Scientist: The target is the ubiquitin-like modifier HUB1 from Dothideomycetes: MIIVTVNDRLGTKAQIPCLASDSVKAFKAMVAAHIGRAPHEIMLKRQGERPFKDVLSLEDYGVSHGVQLDLELDTGD

The starting antibody Fv is: VH: QVQLVQSGAEVKKPGASVKVSCKAFGYTFTNYLIHWVRQAPGQGLEWVGWIDPGRGETRYAQKFQGRVTMTRDTSISTAYMELSRLRSDDTAVYYCARLDTTLAFSLGSWGQGTMVTVSS VL: DIQMTQSPSSVSASVGDRVTIACQASQYVRHWLNWYQQRPGKAPQLLIYAAIILASGVPSRFSGSGSGTDFTLTINSLQPEDFATYYCQQAYKLPWTFGGGTKLEIK

The predicted pose of the binder on its target:
Amino acid sequence: MIIVTVNDRLGTKAQIPCLASDSVKAFKAMVAAHIGRAPHEIMLKRQGERPFKDVLSLEDYGVSHGVQLDLELDTGD
Amino acid sequence: QVQLVQSGAEVKKPGASVKVSCKAFGYTFTNYLIHWVRQAPGQGLEWVGWIDPGRGETRYAQKFQGRVTMTRDTSISTAYMELSRLRSDDTAVYYCARLDTTLAFSLGSWGQGTMVTVSS
Amino acid sequence: DIQMTQSPSSVSASVGDRVTIACQASQYVRHWLNWYQQRPGKAPQLLIYAAIILASGVPSRFSGSGSGTDFTLTINSLQPEDFATYYCQQAYKLPWTFGGGTKLEIK
Repeated sequence: MIIVTVNDRLGTKAQIPCLASDSVKAFKAMVAAHIGRAPHEIMLKRQGERPFKDVLSLEDYGVSHGVQLDLELDTGD
Repeated sequence: QVQLVQSGAEVKKPGASVKVSCKAFGYTFTNYLIHWVRQAPGQGLEWVGWIDPGRGETRYAQKFQGRVTMTRDTSISTAYMELSRLRSDDTAVYYCARLDTTLAFSLGSWGQGTMVTVSS
Repeated sequence: DIQMTQSPSSVSASVGDRVTIACQASQYVRHWLNWYQQRPGKAPQLLIYAAIILASGVPSRFSGSGSGTDFTLTINSLQPEDFATYYCQQAYKLPWTFGGGTKLEIK
């Protein structure tokens, strides 16, 4: 188990327990449920980078214990 | 310091409705989900649903869908849960709880509970 | 819905004892498992989150273990204040569900 820190647009840092082998899709689903959103409404990324692809794992993006990621809302509407 | 203060105990007859309030202190009310959980006397905990005070969006457990309505008044930092068509098995303590982001989205702060008694 | 089954439903123990409480989920919940302590007449209080992480101020005699479907709360060297009811809760999939509780009583 690793702890990943997720920044939201309000500056709040959430600590998320996960596995490095978790897919981005699974990770987003867990975070979305906790903040009252659907998984497709959120994007996970590092600052200044493209959003992570759902089909890849956290470890494919080099995510390990203590890594900080950004959570952005998909503002399609 | 985060604090949730609930309205007082209520006694209702079957078929009536009850509205419980939960006033928030010590944090920005609109930034955190409020969950509602109930506990029948001598029984365990049962999740009722949540409200997002910032957007007014709600999610209810299927068991309560159609009978529960969760609302809020952001001007007084207060969440509400209304349960209609009450039955004797709705007798319970009703808790509000805040989703705590620094505790991995757990229910870290709870109100004191509101006893709702439904008796004929 | 994900059912959470706790065992035992009650346990009698003495101060200084070690107690283990089991919680089983009907579906895989990864590490999204919380433990709450409820003293008589009080609201529940968060004890452990993410299956293994102690909430702030919780004594080190409490520990959580497990992942997936099988989880354990262990209390080493029971203290008088530990006699309460304990609930597990999955936070993986809505509706969030609780175990039936384990009442820990003085022997």

Which site are we considering?

Colleague: It spans target strand residues I3 and T12 to C18, helical M30, H34 and I35, and nearby loops. Numbering is sequential along each chain; binder residues carry VH or VL, and unprefixed residues are the target's. All structures and effects here are model predictions, untested by experiment.

Scientist: The first round is VH F105Y, in CDR-H3. What does the phenylalanine touch, and what happens?

Colleague: The start has no reliable pose, so its contacts are unknown. The replacement is predicted to be deleterious, with no structural explanation available. The start remains the parent, the design we build on.

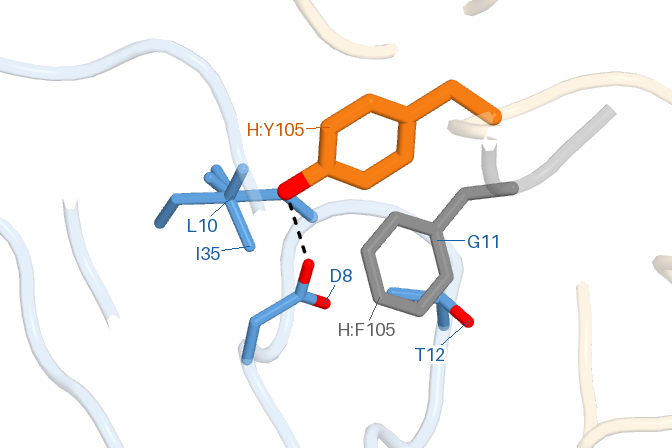
VH F105Y near target L10, T12 and I35, with the old side chain gray, the new one orange and target residues blue. These views use one predicted model apiece and draw its polar contacts as dashes; a bond that most other predictions lack is treated as absent in the text.

Scientist: What about VL A50F/A91V, enlarging alanines in CDR-L2 and CDR-L3?

Colleague: The pair is predicted to weaken binding and is dropped. Neither design is placed reliably enough to show why.

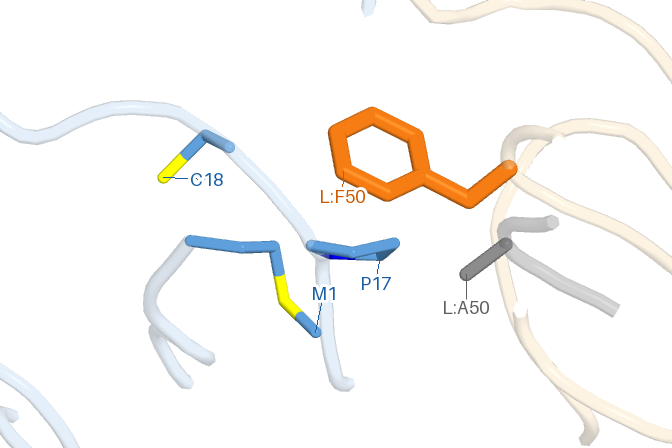
VL A50F with target M1, P17 and C18.

Scientist: And VH T101W/VL H31F, in CDR-H3 and CDR-L1?

Colleague: This is predicted to be highly beneficial and becomes the parent. A defined pose emerges: VH W101 lies against D8, A14 and I35, with a backbone-to-backbone hydrogen bond to Q15. VL F31 covers M1, P17, C18 and L19, a nonpolar patch that plausibly suits phenylalanine better than histidine. This round cannot divide the credit.

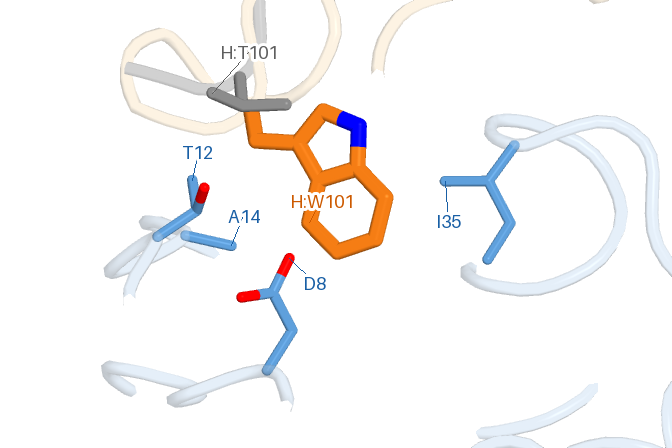
VH T101W with target D8, T12, A14 and I35.

Scientist: Next is VH L33R/VL A91N. The CDR-H1 leucine rests on I35, and the alanine's backbone hydrogen-bonds to H34.

Colleague: The pair is predicted to strengthen binding, and both are kept. VH R33 only grazes H34, I35 and G36, while VL N91 retains the backbone bond. VH F105 gains contact with A14 and VL W32 with I16, while VH N31, VH W50 and VH R55 lose their packing on L10, G36 and R37. The binder may settle more closely against the strand.

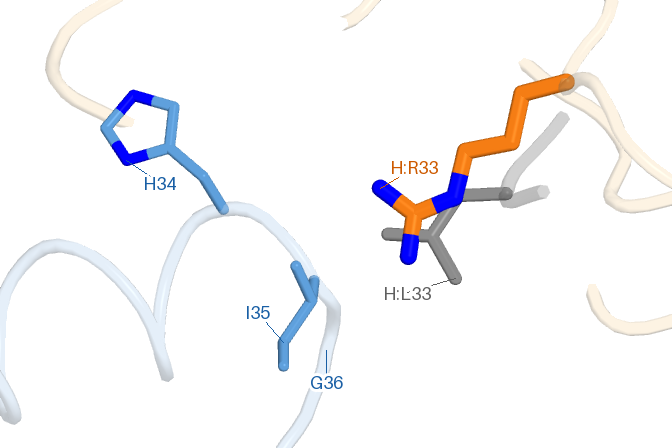
VH L33R with target H34, I35 and G36.

Scientist: VH F105 now touches A14, H34 and I35, and VL W32 in CDR-L1 touches I16, P17, M30 and H34. What does VH F105V/VL W32Y do?

Colleague: It is predicted to be very harmful, and no dependable pose remains. Both parent rings bridge strand and helix, which smaller side chains may fail to do.

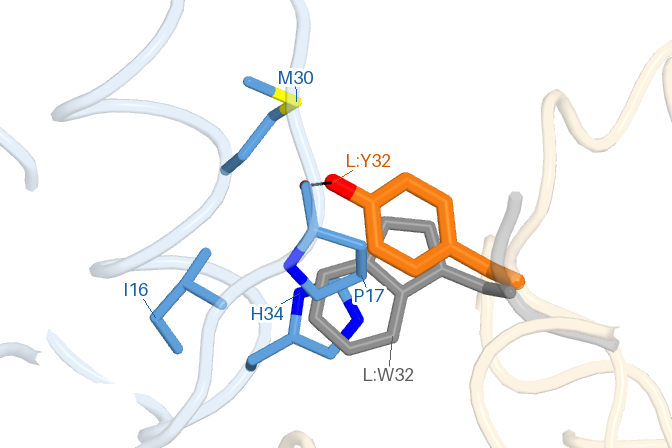
VL W32Y with target I16, P17, M30 and H34.

Scientist: How about VH R33L/F105L, replacing the lightly touching arginine and that same phenylalanine?

Colleague: It is predicted to weaken binding, so the parent stays. VH L33 meets I35, and VH W50 and VH R55 regain the G36–R37 loop. VH L105 reaches I16 and H34 but not A14 or I35, and VL W32 loses I16. The loop contacts apparently do not make up for reduced aromatic packing.

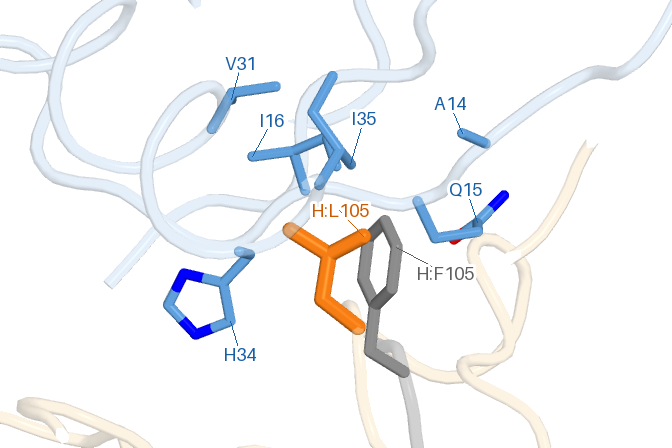
VH F105L with target A14, I16, H34 and I35.

Scientist: VH R33I/VL W32V changes the arginine beside I35 and the tryptophan spanning I16 and M30. What follows?

Colleague: The pair is predicted to be strongly deleterious, and the pose becomes uncertain. Valine probably cannot cover the tryptophan's surface, although the isoleucine may contribute.

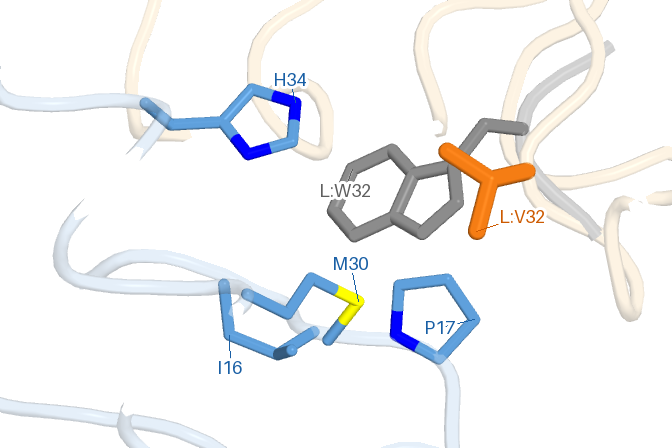
VL W32V with target I16, P17, M30 and H34.

Scientist: What of VL N91D alone, where the backbone bonds to H34?

Colleague: It is predicted to weaken binding greatly, leaving no trustworthy pose. A backbone bond does not explain that. Aspartate is shaped like asparagine, so the cost may lie in shielding a negative charge from water.

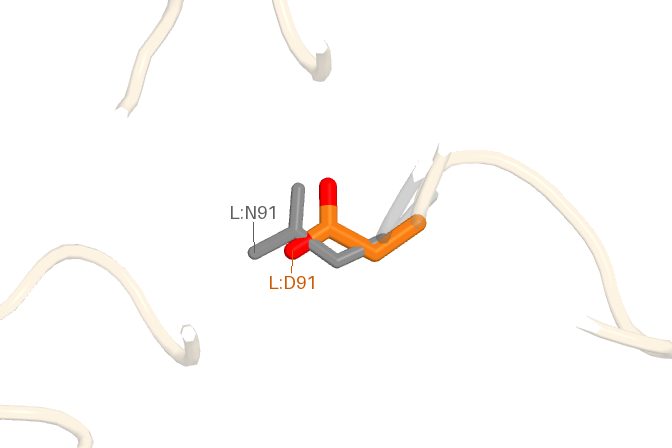
VL N91D, with no target residue close enough to be drawn.

Scientist: And VL F31L, at the ring covering M1, P17, C18 and L19?

Colleague: That is predicted to be very harmful. Leucine keeps M1 and P17 but loses C18 and L19. Hydrophobicity alone seems insufficient, and the patch probably needs the ring's breadth.

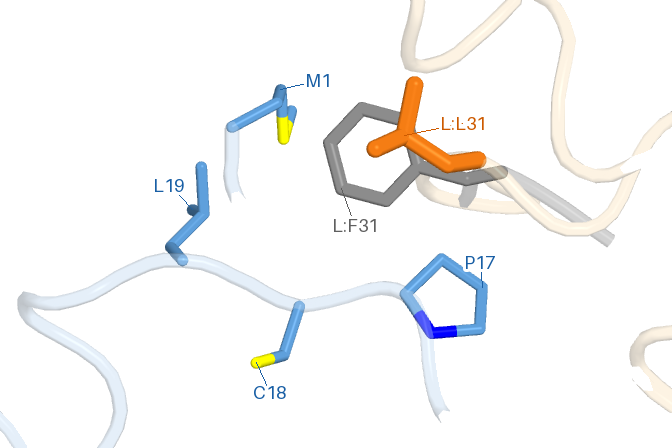
VL F31L with target M1, P17, C18 and L19.

Scientist: In the current parent, VH W101 touches T12 and A14 and bonds to the Q15 backbone. What does VH W101P do?

Colleague: It is predicted to be beneficial and is carried forward. Proline keeps all those contacts, so the large indole appears unnecessary. The contacts do not explain the gain, though a compact residue may fit more easily beside the strand.

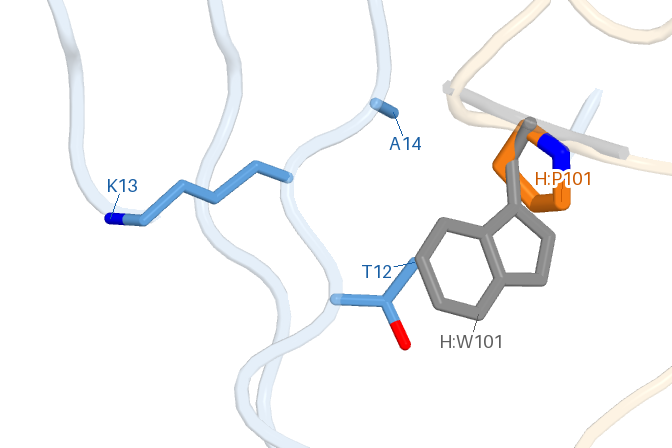
VH W101P with target T12, K13 and A14.

Scientist: Then VH P101T/VL A51V, changing that proline and a CDR-L2 alanine with no persistent target contact?

Colleague: This is predicted to be neutral, and the parent is retained. Threonine keeps A14 and the Q15 bond, and trades T12 packing for a hydrogen bond to the K13 backbone. VH T102 gains K13, VH F105 loses a contact with I16, and VL V51 stays unengaged. The gains and losses may cancel.

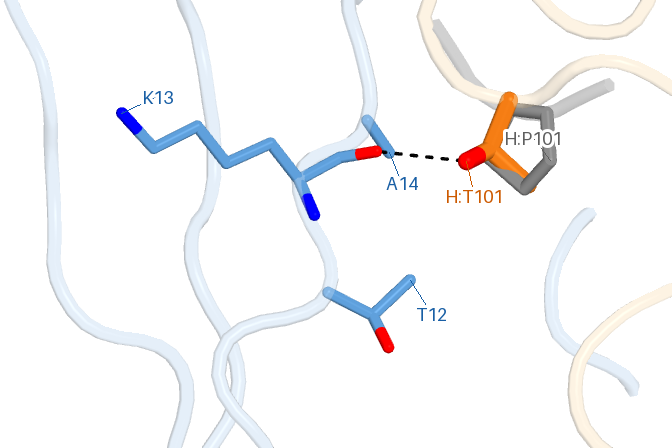
VH P101T with target T12, K13 and A14.

Scientist: Consider VH F105L/VL N91Q. The phenylalanine contacts A14, I16, H34 and I35, and the asparagine's backbone bonds to H34.

Colleague: Together they are predicted to weaken binding sharply. Leucine again reaches only I16 and H34, glutamine merely brushes H34, and VH R33 loses a hydrogen bond that the parent makes to the I35 backbone. New contacts of VH A104 with P17 and VL A50 with M1 seem not to offset a looser hold on the helix.

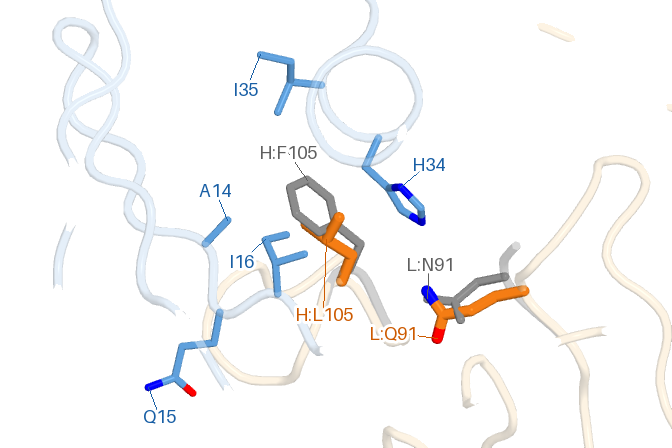
VH F105L/VL N91Q with target A14, I16, H34 and I35.

Scientist: VL R30 in CDR-L1 forms a salt bridge with D22, and VL A50 sits against P17. How does VL R30Y/A50N fare?

Colleague: It is predicted to be highly deleterious. Tyrosine finds no lasting contact, asparagine still meets P17, and VL F31 loses C18. Losing the charge pair is a plausible cause, but the polar asparagine may also matter.

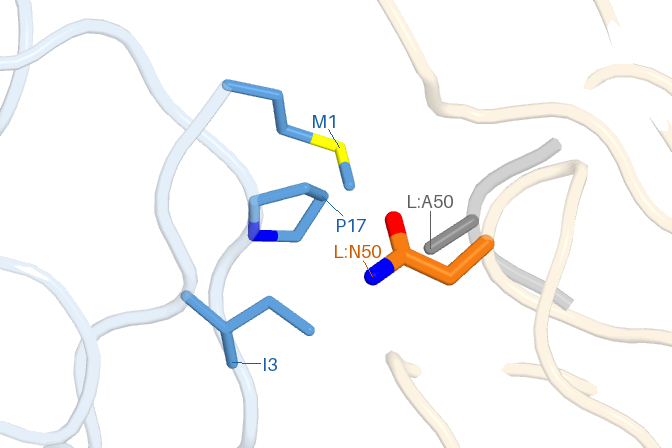
VL A50N with target M1, I3 and P17.

Scientist: What about VH F105S/VL I53F, changing the ring between strand and helix and a CDR-L2 isoleucine resting on I3?

Colleague: The pair is predicted to be very harmful, and the binder cannot be placed reliably. Small, polar serine probably leaves the hydrophobic surface uncovered, while the new phenylalanine might crowd I3.

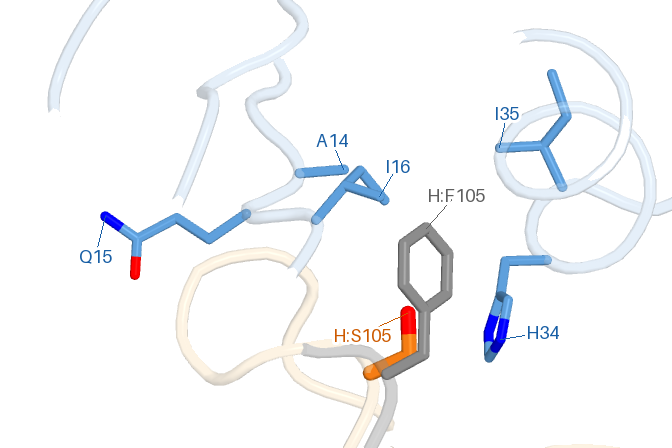
VH F105S with target A14, I16, H34 and I35.

Scientist: And VH R33L/A104P? The arginine bonds to the backbones of H34 and I35, and the CDR-H3 alanine skims Q15 and P17.

Colleague: This is predicted to weaken binding greatly, with no settled pose. Leucine's side chain cannot donate those hydrogen bonds, and proline may distort the loop, but their effects are not separated.

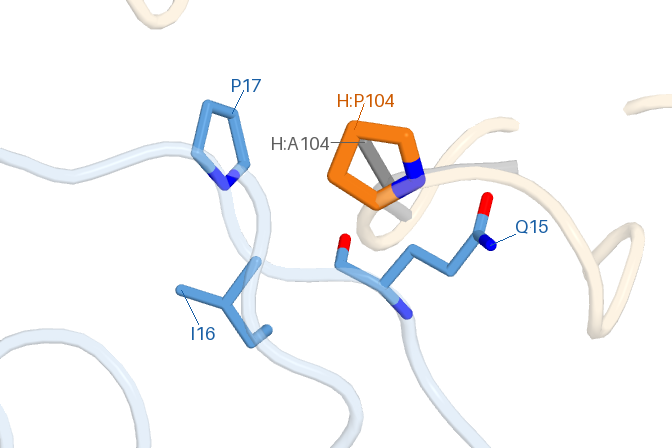
VH A104P with target Q15, I16 and P17.

Scientist: Which design is best overall?

Colleague: The one carrying VH L33R/T101P and VL H31F/A91N. It has a well-defined modelled interface and is predicted to bind far better than the start: VH: QVQLVQSGAEVKKPGASVKVSCKAFGYTFTNYRIHWVRQAPGQGLEWVGWIDPGRGETRYAQKFQGRVTMTRDTSISTAYMELSRLRSDDTAVYYCARLDPTLAFSLGSWGQGTMVTVSS VL: DIQMTQSPSSVSASVGDRVTIACQASQYVRFWLNWYQQRPGKAPQLLIYAAIILASGVPSRFSGSGSGTDFTLTINSLQPEDFATYYCQQNYKLPWTFGGGTKLEIK

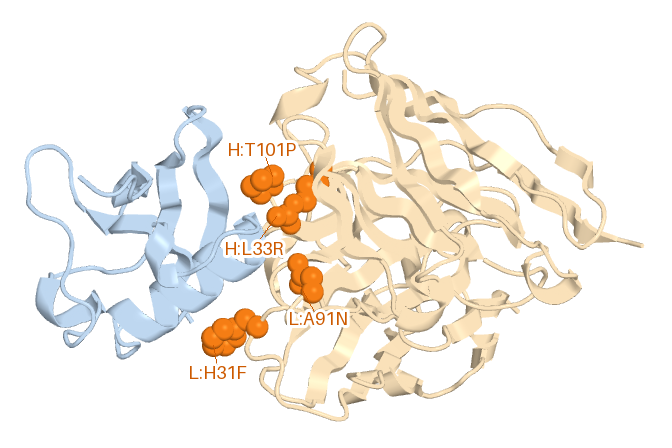
The whole final complex, with the target pale blue, the binder pale orange and side chains that differ from the start as orange spheres.

Scientist: So what does this target want from a binder?

Colleague: The predictions favor broad aromatic side chains on its nonpolar surfaces: VL F31 over M1 and P17 to L19, with VL W32 and VH F105 bridging strand and helix. VL A50, VL I52, VL I53 and VL Y92 add packing on P17, M1, I3 and M30, respectively.

Around these, they favor a positive VL R30 opposite D22, hydrogen bonds from VH R33 to the helix's backbone, and an uncharged VL N91 whose backbone meets H34. VH position 101 pairs with Q15 through its backbone and seems to suit a compact residue, proline or perhaps threonine.

They argue against leucine at VL 31, aspartate at VL 91 and, in the starting design at least, tyrosine at VH 105. Shrinking VH F105 or VL W32, or removing either arginine, also looks unfavorable, though that evidence comes only from paired replacements.